# Fitting a minibinder to the sheet of proteasome assembly chaperone 3

This site on proteasome assembly chaperone 3 from Ostreococcus posed a mixed chemical problem. Its strands displayed leucines and valines among charged side chains and exposed backbone, so a binder had to cover a greasy surface without stranding the polar groups around it.

Target sequence: MFPPRSGACACEIASVHTEFLITEYTDRVLVVATQIGKLGTVYHLRRDVPGELSLQRADADALADDEGLARCETLIGRRDDATLDACARRIGEVLFARGLEKPIVCALGLRSGCGLEAKRAVASTAIERASELLGIAQ

Starting 70-residue minibinder: RRRARLYPFSGPDGTELYAVADRDDERQLFLERLPDGRALVIRFDPESGELVREEISEEEFEAEIRRYFQ

The predicted pose of the binder on its target:
Amino acid sequence: MFPPRSGACACEIASVHTEFLITEYTDRVLVVATQIGKLGTVYHLRRDVPGELSLQRADADALADDEGLARCETLIGRRDDATLDACARRIGEVLFARGLEKPIVCALGLRSGCGLEAKRAVASTAIERASELLGIAQ
Amino acid sequence: RRRARLYPFSGPDGTELYAVADRDDERQLFLERLPDGRALVIRFDPESGELVREEISEEEFEAEIRRYFQ
Repeated sequence: MFPPRSGACACEIASVHTEFLITEYTDRVLVVATQIGKLGTVYHLRRDVPGELSLQRADADALADDEGLARCETLIGRRDDATLDACARRIGEVLFARGLEKPIVCALGLRSGCGLEAKRAVASTAIERASELLGIAQ
Repeated sequence: RRRARLYPFSGPDGTELYAVADRDDERQLFLERLPDGRALVIRFDPESGELVREEISEEEFEAEIRRYFQ
């Protein structure tokens, strides 16, 4: 089967209907989680450069503060939402730690009332669904 | 002011993925071009309330692309 593998599901997170879509391409993975009928903010997540001090790059201070192995760039949407940024970085960090070597395009469309705990649940669900599709260990 | 953004993500033999949004983020979608030439869209369907991934015609794909680059 050469078409990209794709899986979709929906669940309630903090009593809000949330749609997930994961698609694996040859050279990247798409992760979508939305509560608002829009893609929301679209991030490009990359595994950090393997060098010991790659965190010293131009944007490295923000990444170093997050303690993650993920570089995160906002492609579409607002760039001033730190907790949403952290949600996306968490998805990338965990998937990269589990062995994903492909970059991720991550779209998060969460409602304005989505608190930190709900964002954590969104990230956890996205991580588990992506891991299942990709066949990578928890 | 930019009407849309198009971010092509492709590998040598992979599906082309386009992340597309208008200036106000009111219309957002992904467009896919599969290696066999088929075109797909990923969008929220307001009628069903579901996120859908479905095949579209070449004319529809071109219309979506043109909409964002007028």

All structures were computer models, and all effects on binding were predicted from them rather than measured. Each mutant was made from, and compared with, the current lead, meaning the best design up to that point. Edits always refer to the binder.

## The sheet and its flanking loops

Y7V+R53H was predicted to be harmful. Binder Tyr7 had rested on target Leu75 and hydrogen-bonded to its backbone, while binder Arg53 lay against target Ser6. Both replacements were shorter and may have fallen out of reach, but the mutant could not be placed reliably.

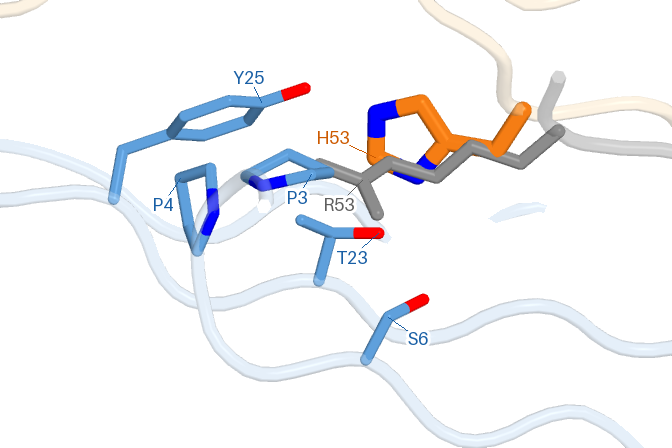
R53H, with the old side chain gray, the new one orange, and target Pro4, Ser6 and Thr23 blue. Dashes in these pictures mark polar contacts in a single prediction; the text follows the consensus of the predictions, so the two can differ.

Q28Y+R38Q was also expected to be harmful, and its position was uncertain. Binder Gln28 had hydrogen-bonded to the backbone of target Leu39 and Gly40, an arrangement a bulky ring might not reproduce. Binder Arg38 had only grazed target Pro3.

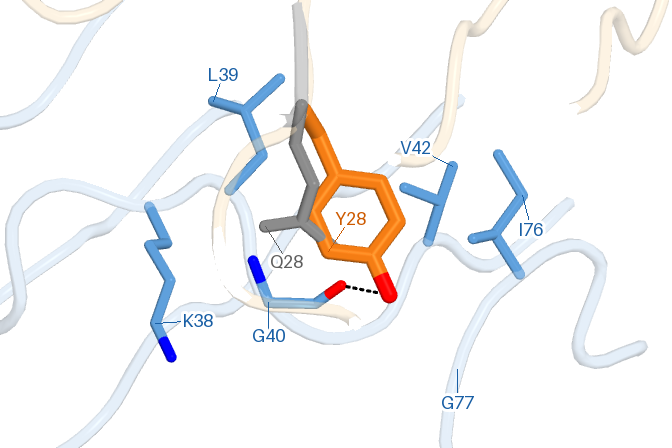
Q28Y near target Lys38, Leu39 and Gly40.

The prediction for D25P+L51F was harmful, with no dependable structure. Binder Leu51 had nestled against target Glu19, Leu21 and Val32, its backbone bonding to that glutamate, and phenylalanine may have crowded the spot. Binder Asp25 had made little contact, but proline could have distorted its strand.

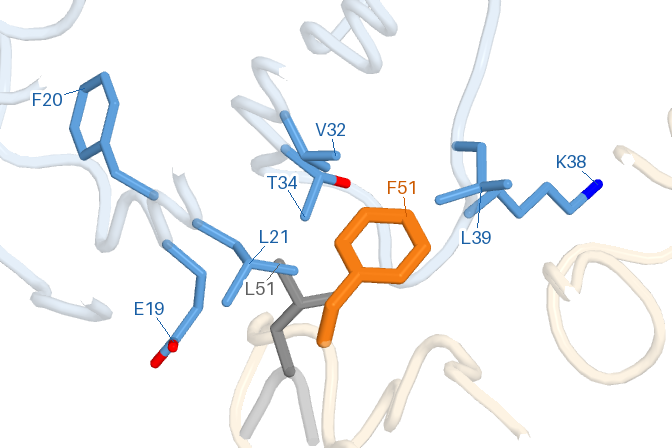
L51F, laid onto the earlier pose, near target Glu19, Leu21 and Val32.

D25E+Q28L+R53Q was computed to be harmful. Leucine could not supply the side-chain hydrogen bonds of binder Gln28. With the binder's Asp25 and Arg53 also changed and no clear binding mode, that remained just one candidate cause.

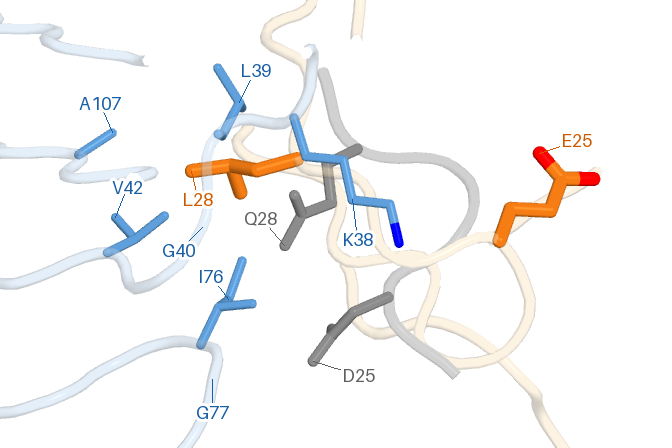
Q28L and D25E, laid onto the earlier pose, near target Lys38, Leu39 and Gly40.

## The hydrophobic centre and its rim

L17R+A19G came out as harmful in the prediction. Binder Leu17 had touched target Tyr25, Arg28 and Val105, so arginine may have brought like charges together. Glycine could have loosened the strand where binder Ala19 had brushed target Val42 and Ile76. No reliable structure was available to check either idea.

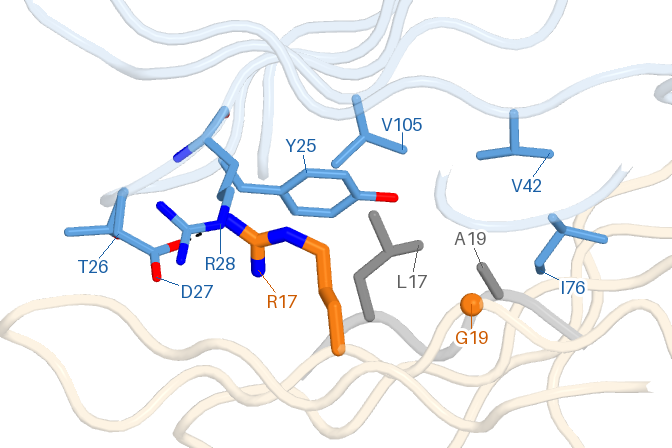
L17R and A19G near target Tyr25, Arg28, Val42 and Val105.

F9W+D25R+Q28M was predicted to be harmful and gave no settled complex. Binder Phe9 had fitted against target Arg28, His44, Leu75 and Val105, where tryptophan may have been too large. The other edits put a positive charge near target Lys38 and removed the amide of binder Gln28.

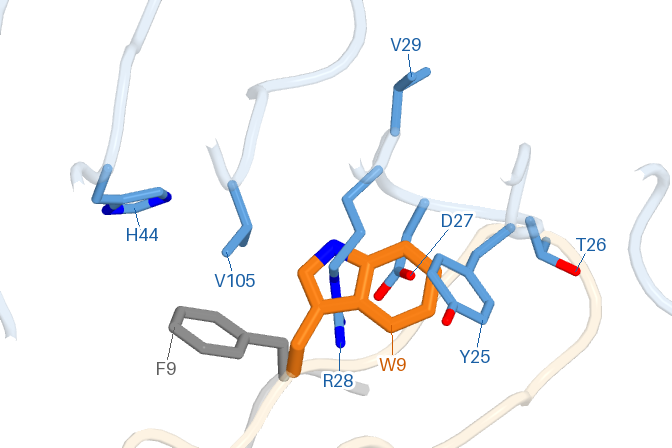
F9W, laid onto the earlier pose, near target Arg28, His44 and Val105.

Modelling marked Y7I+F30T as harmful, leaving its contacts unresolved. Binder Phe30 had covered target Leu30, Leu39, Val42, Val105 and Ala107, a greasy patch that small, polar threonine would probably cover poorly. Isoleucine also lacked the hydroxyl of binder Tyr7.

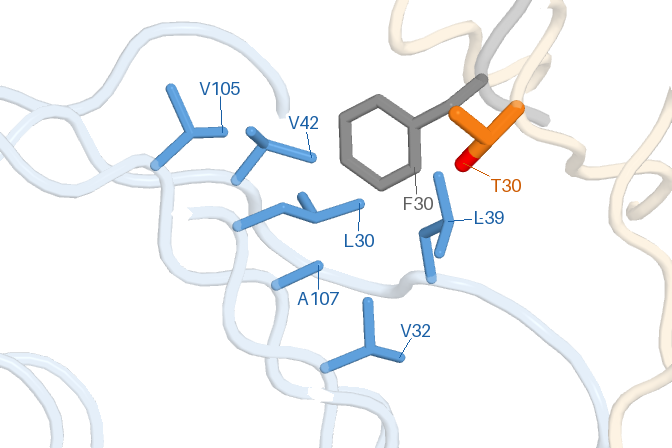
F30T near target Leu30, Leu39, Val42, Val105 and Ala107.

F9Y+A19P+L51F was expected to be harmful. It enlarged the binder's already well-packed Phe9 and Leu51 and put proline, which lacks a backbone hydrogen-bond donor, into the first strand. Any of these could explain why no convincing fit emerged.

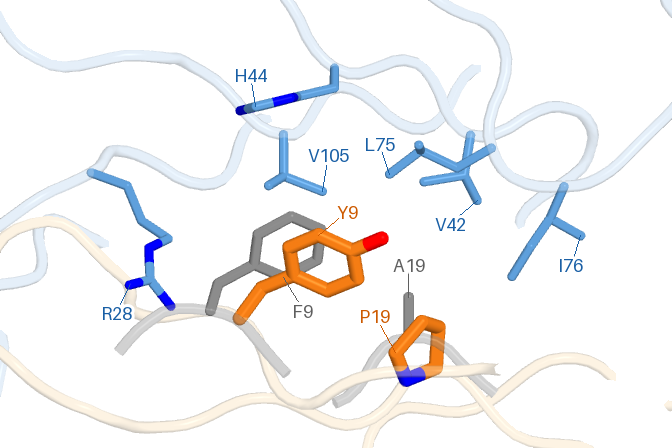
F9Y and A19P, laid onto the earlier pose, near target Arg28, Val42 and Leu75.

For Y7S+Q28L, the computed effect was harmful and the placement unclear. Serine removed the ring that had leaned on target Leu75, and leucine removed the amide bonded to target Leu39 and Gly40, plausibly loosening the hold on both loops.

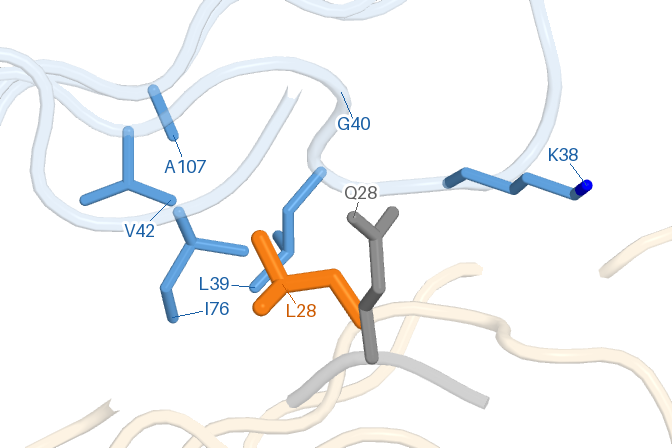
Q28L, laid onto the earlier pose, near target Leu39, Gly40 and Val42.

Q28E+E32F was predicted to be harmful, without a trustworthy geometry. Unlike binder Gln28, a charged glutamate side chain could not donate hydrogen bonds to backbone carbonyls. Phenylalanine, in turn, could not keep the hydrogen bond from binder Glu32 to target Tyr25. Either loss may have mattered.

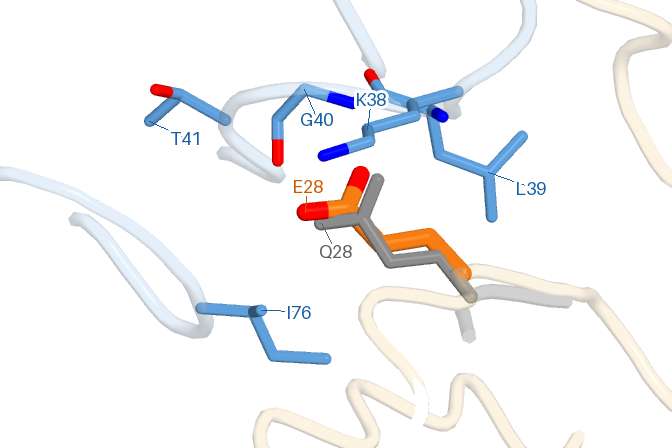
Q28E near target Lys38, Leu39 and Gly40.

F9Y+I42L was modelled as harmful. It added a hydroxyl to binder Phe9 in partly hydrophobic surroundings and moved the branch point of binder Ile42, which had rested on target Leu21. These were modest changes, and the uncertain structure did not reveal which was costly.

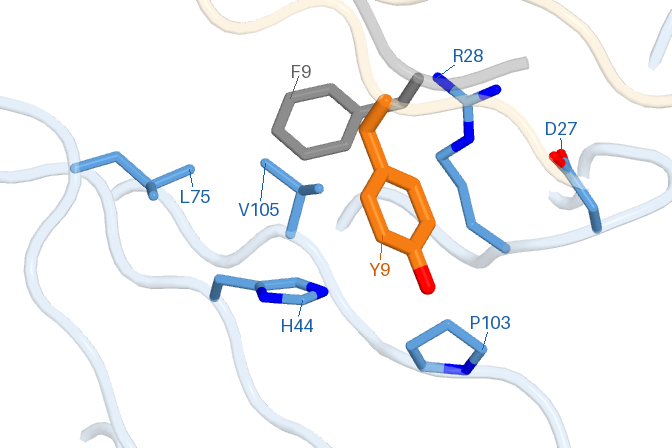
F9Y near target Arg28, His44, Leu75 and Val105.

## The strands and their exposed backbone

P12T+G49Y was predicted to be helpful and replaced the starting design as the current lead. Binder Pro12 had made no lasting contact, whereas the Thr12 backbone hydrogen-bonded to target Asp27. Binder Gly49 had skimmed target His17 and Glu19, whereas the Tyr49 backbone bonded to that histidine.

Elsewhere, binder Leu51 gained contact with target Phe20 and Thr34, while binder Arg5 let go of target Leu75 and Ile76. Because the new bonds used binder backbone, local shape may have mattered more than the new side chains, though neither edit was tested alone.

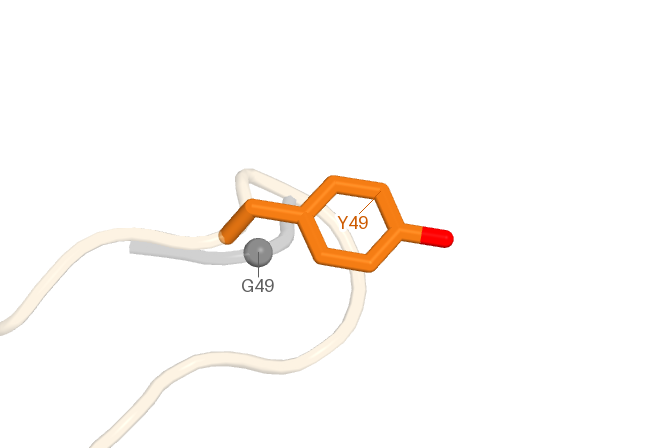
G49Y, with no target residue near enough to draw.

I42V, made on this new lead, was computed to be harmful. Binder Ile42 had lain against target Leu21, and valine kept its branching but was one carbon smaller. The mutant had no reliable placement, but this isolated edit suggested that isoleucine's extra reach supported either the contact or the binder's own fold.

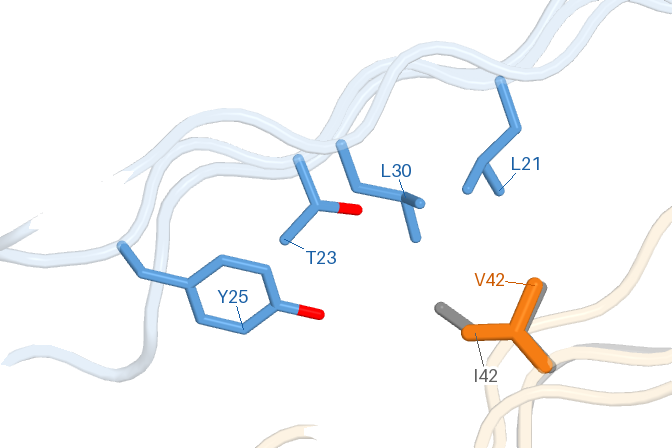
I42V near target Leu21, Thr23, Tyr25 and Leu30.

R27A was predicted to be very helpful and was carried forward. Binder Arg27 had lacked a consistent partner, but Ala27 sat against target Leu39 and formed backbone-to-backbone hydrogen bonds with target Leu39 and Gly40. Binder Asp22 gained a salt bridge to target Lys38, and binder Asp25 bonded to the backbone of target Gly77.

In exchange, binder Tyr7 lost its bond to target Leu75 and its contact with target Ile76, and binder Thr12 lost its bond to target Asp27. Removing a long, positive side chain near target Lys38 probably let the strand settle closer. A residue without contacts of its own may still obstruct its neighbours.

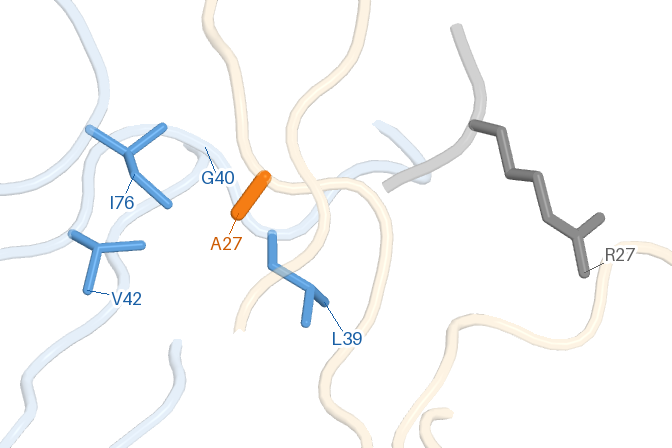
R27A, with the old binder laid onto the new pose, near target Leu39, Gly40, Val42 and Ile76.

S10F+F30L was expected to be harmful and was dropped. Binder Leu30 still reached target Leu30 and Leu39, but lost the ring's contacts with target Val42, Val105 and Ala107. Binder Phe10, like the serine before it, hardly met target Asp27 and Arg28. Binder Ala19 gained contact with target Ile76, while binder Ala27 stopped packing against target Leu39. Thinner coverage of the central patch was the likeliest cause, although the edits were not separated.

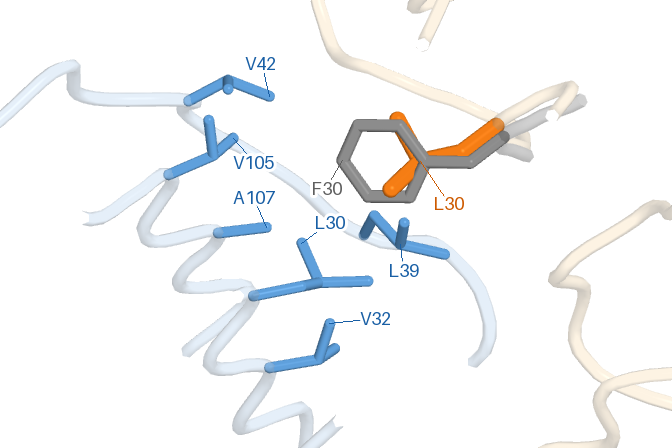
F30L near target Leu30, Leu39, Val42, Val105 and Ala107.

## The edge around target Glu19

The predicted effect of L29M+E50R was helpful, making it the current lead. Binder Glu50 had lain against target Glu19, pairing like charges. Arginine kept that contact and added a salt bridge, while binder Met29, like the leucine it replaced, only grazed target Leu39. The binder's Thr12 regained its backbone bond to target Asp27, and its Thr15 lost one to target Arg28. Charge reversal was the natural explanation, though it was not isolated.

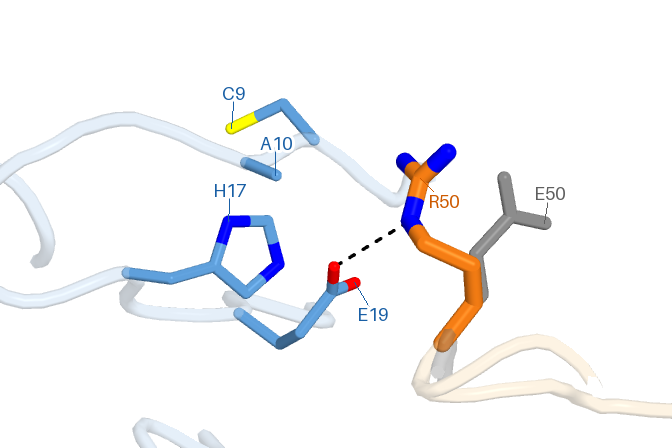
E50R near target Cys9, Ala10, His17 and Glu19.

F44V+Y49G+E64L was predicted to be helpful and was kept. Binder Phe44 had touched target Glu19, Thr34 and Gly37, whereas valine touched only the glycine. Binder Tyr49 by then merely skimmed target His17 and Glu19, as did the restored glycine. Neither glutamate nor leucine at binder position 64 engaged the target steadily, and binder Leu51 lost contact with target Thr34. The contacts did not explain this gain.

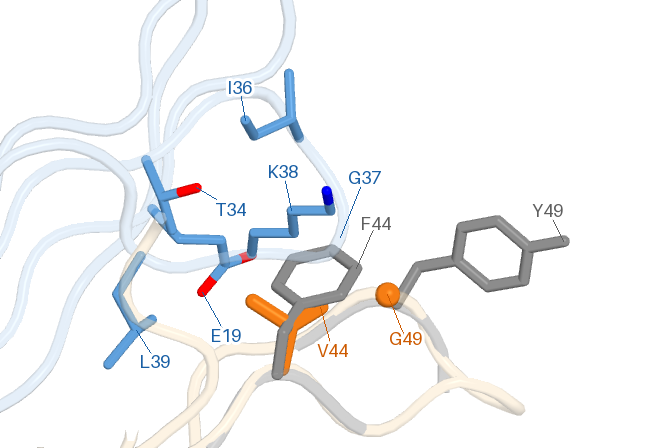
F44V and Y49G near target Glu19, Thr34 and Gly37.

## The whole interface

That mutant was the best design overall, with a confidently modelled interface and a large predicted improvement over the start. It carried P12T+R27A+L29M+F44V+E50R+E64L.

Final sequence: RRRARLYPFSGTDGTELYAVADRDDEAQMFLERLPDGRALVIRVDPESGRLVREEISEEEFEALIRRYFQ

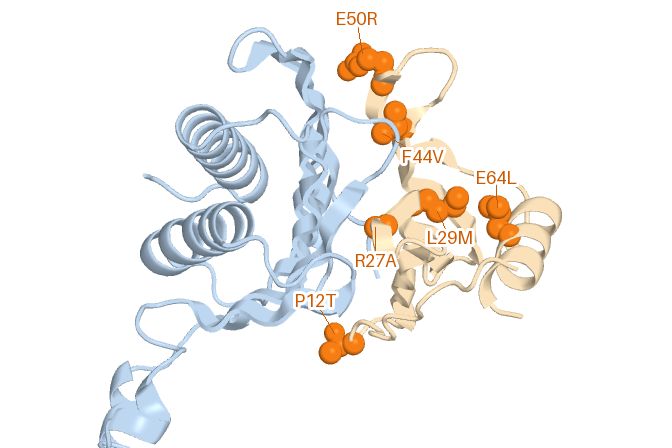
The final complex, with the target pale blue, the binder pale orange, and side chains that differ from the start as orange spheres.

The predictions favored a broad hydrophobic centre. Binder Phe30 spread its ring over the target's leucine and valine patch, with binder Ile42 and Leu51 on target Leu21. At the rim, the binder's Tyr7 met target Leu75, its Phe9 met target Arg28 and Val105, and its Leu17 and Glu32 met target Tyr25. Most of these positions were edited only in combination, so their individual requirements remained tentative.

Around that centre, the predictions favored backbone pairing and complementary charge: a small residue at binder position 27 beside target Leu39 and Gly40, acidic binder Asp22 and Glu26 facing target Lys38, and binder Arg50 facing target Glu19. They disfavored mutants that shrank the binder's Tyr7, Phe30 or Ile42, enlarged its Phe9 or Leu51, put proline into its strands, or, in the starting design, replaced its Gln28.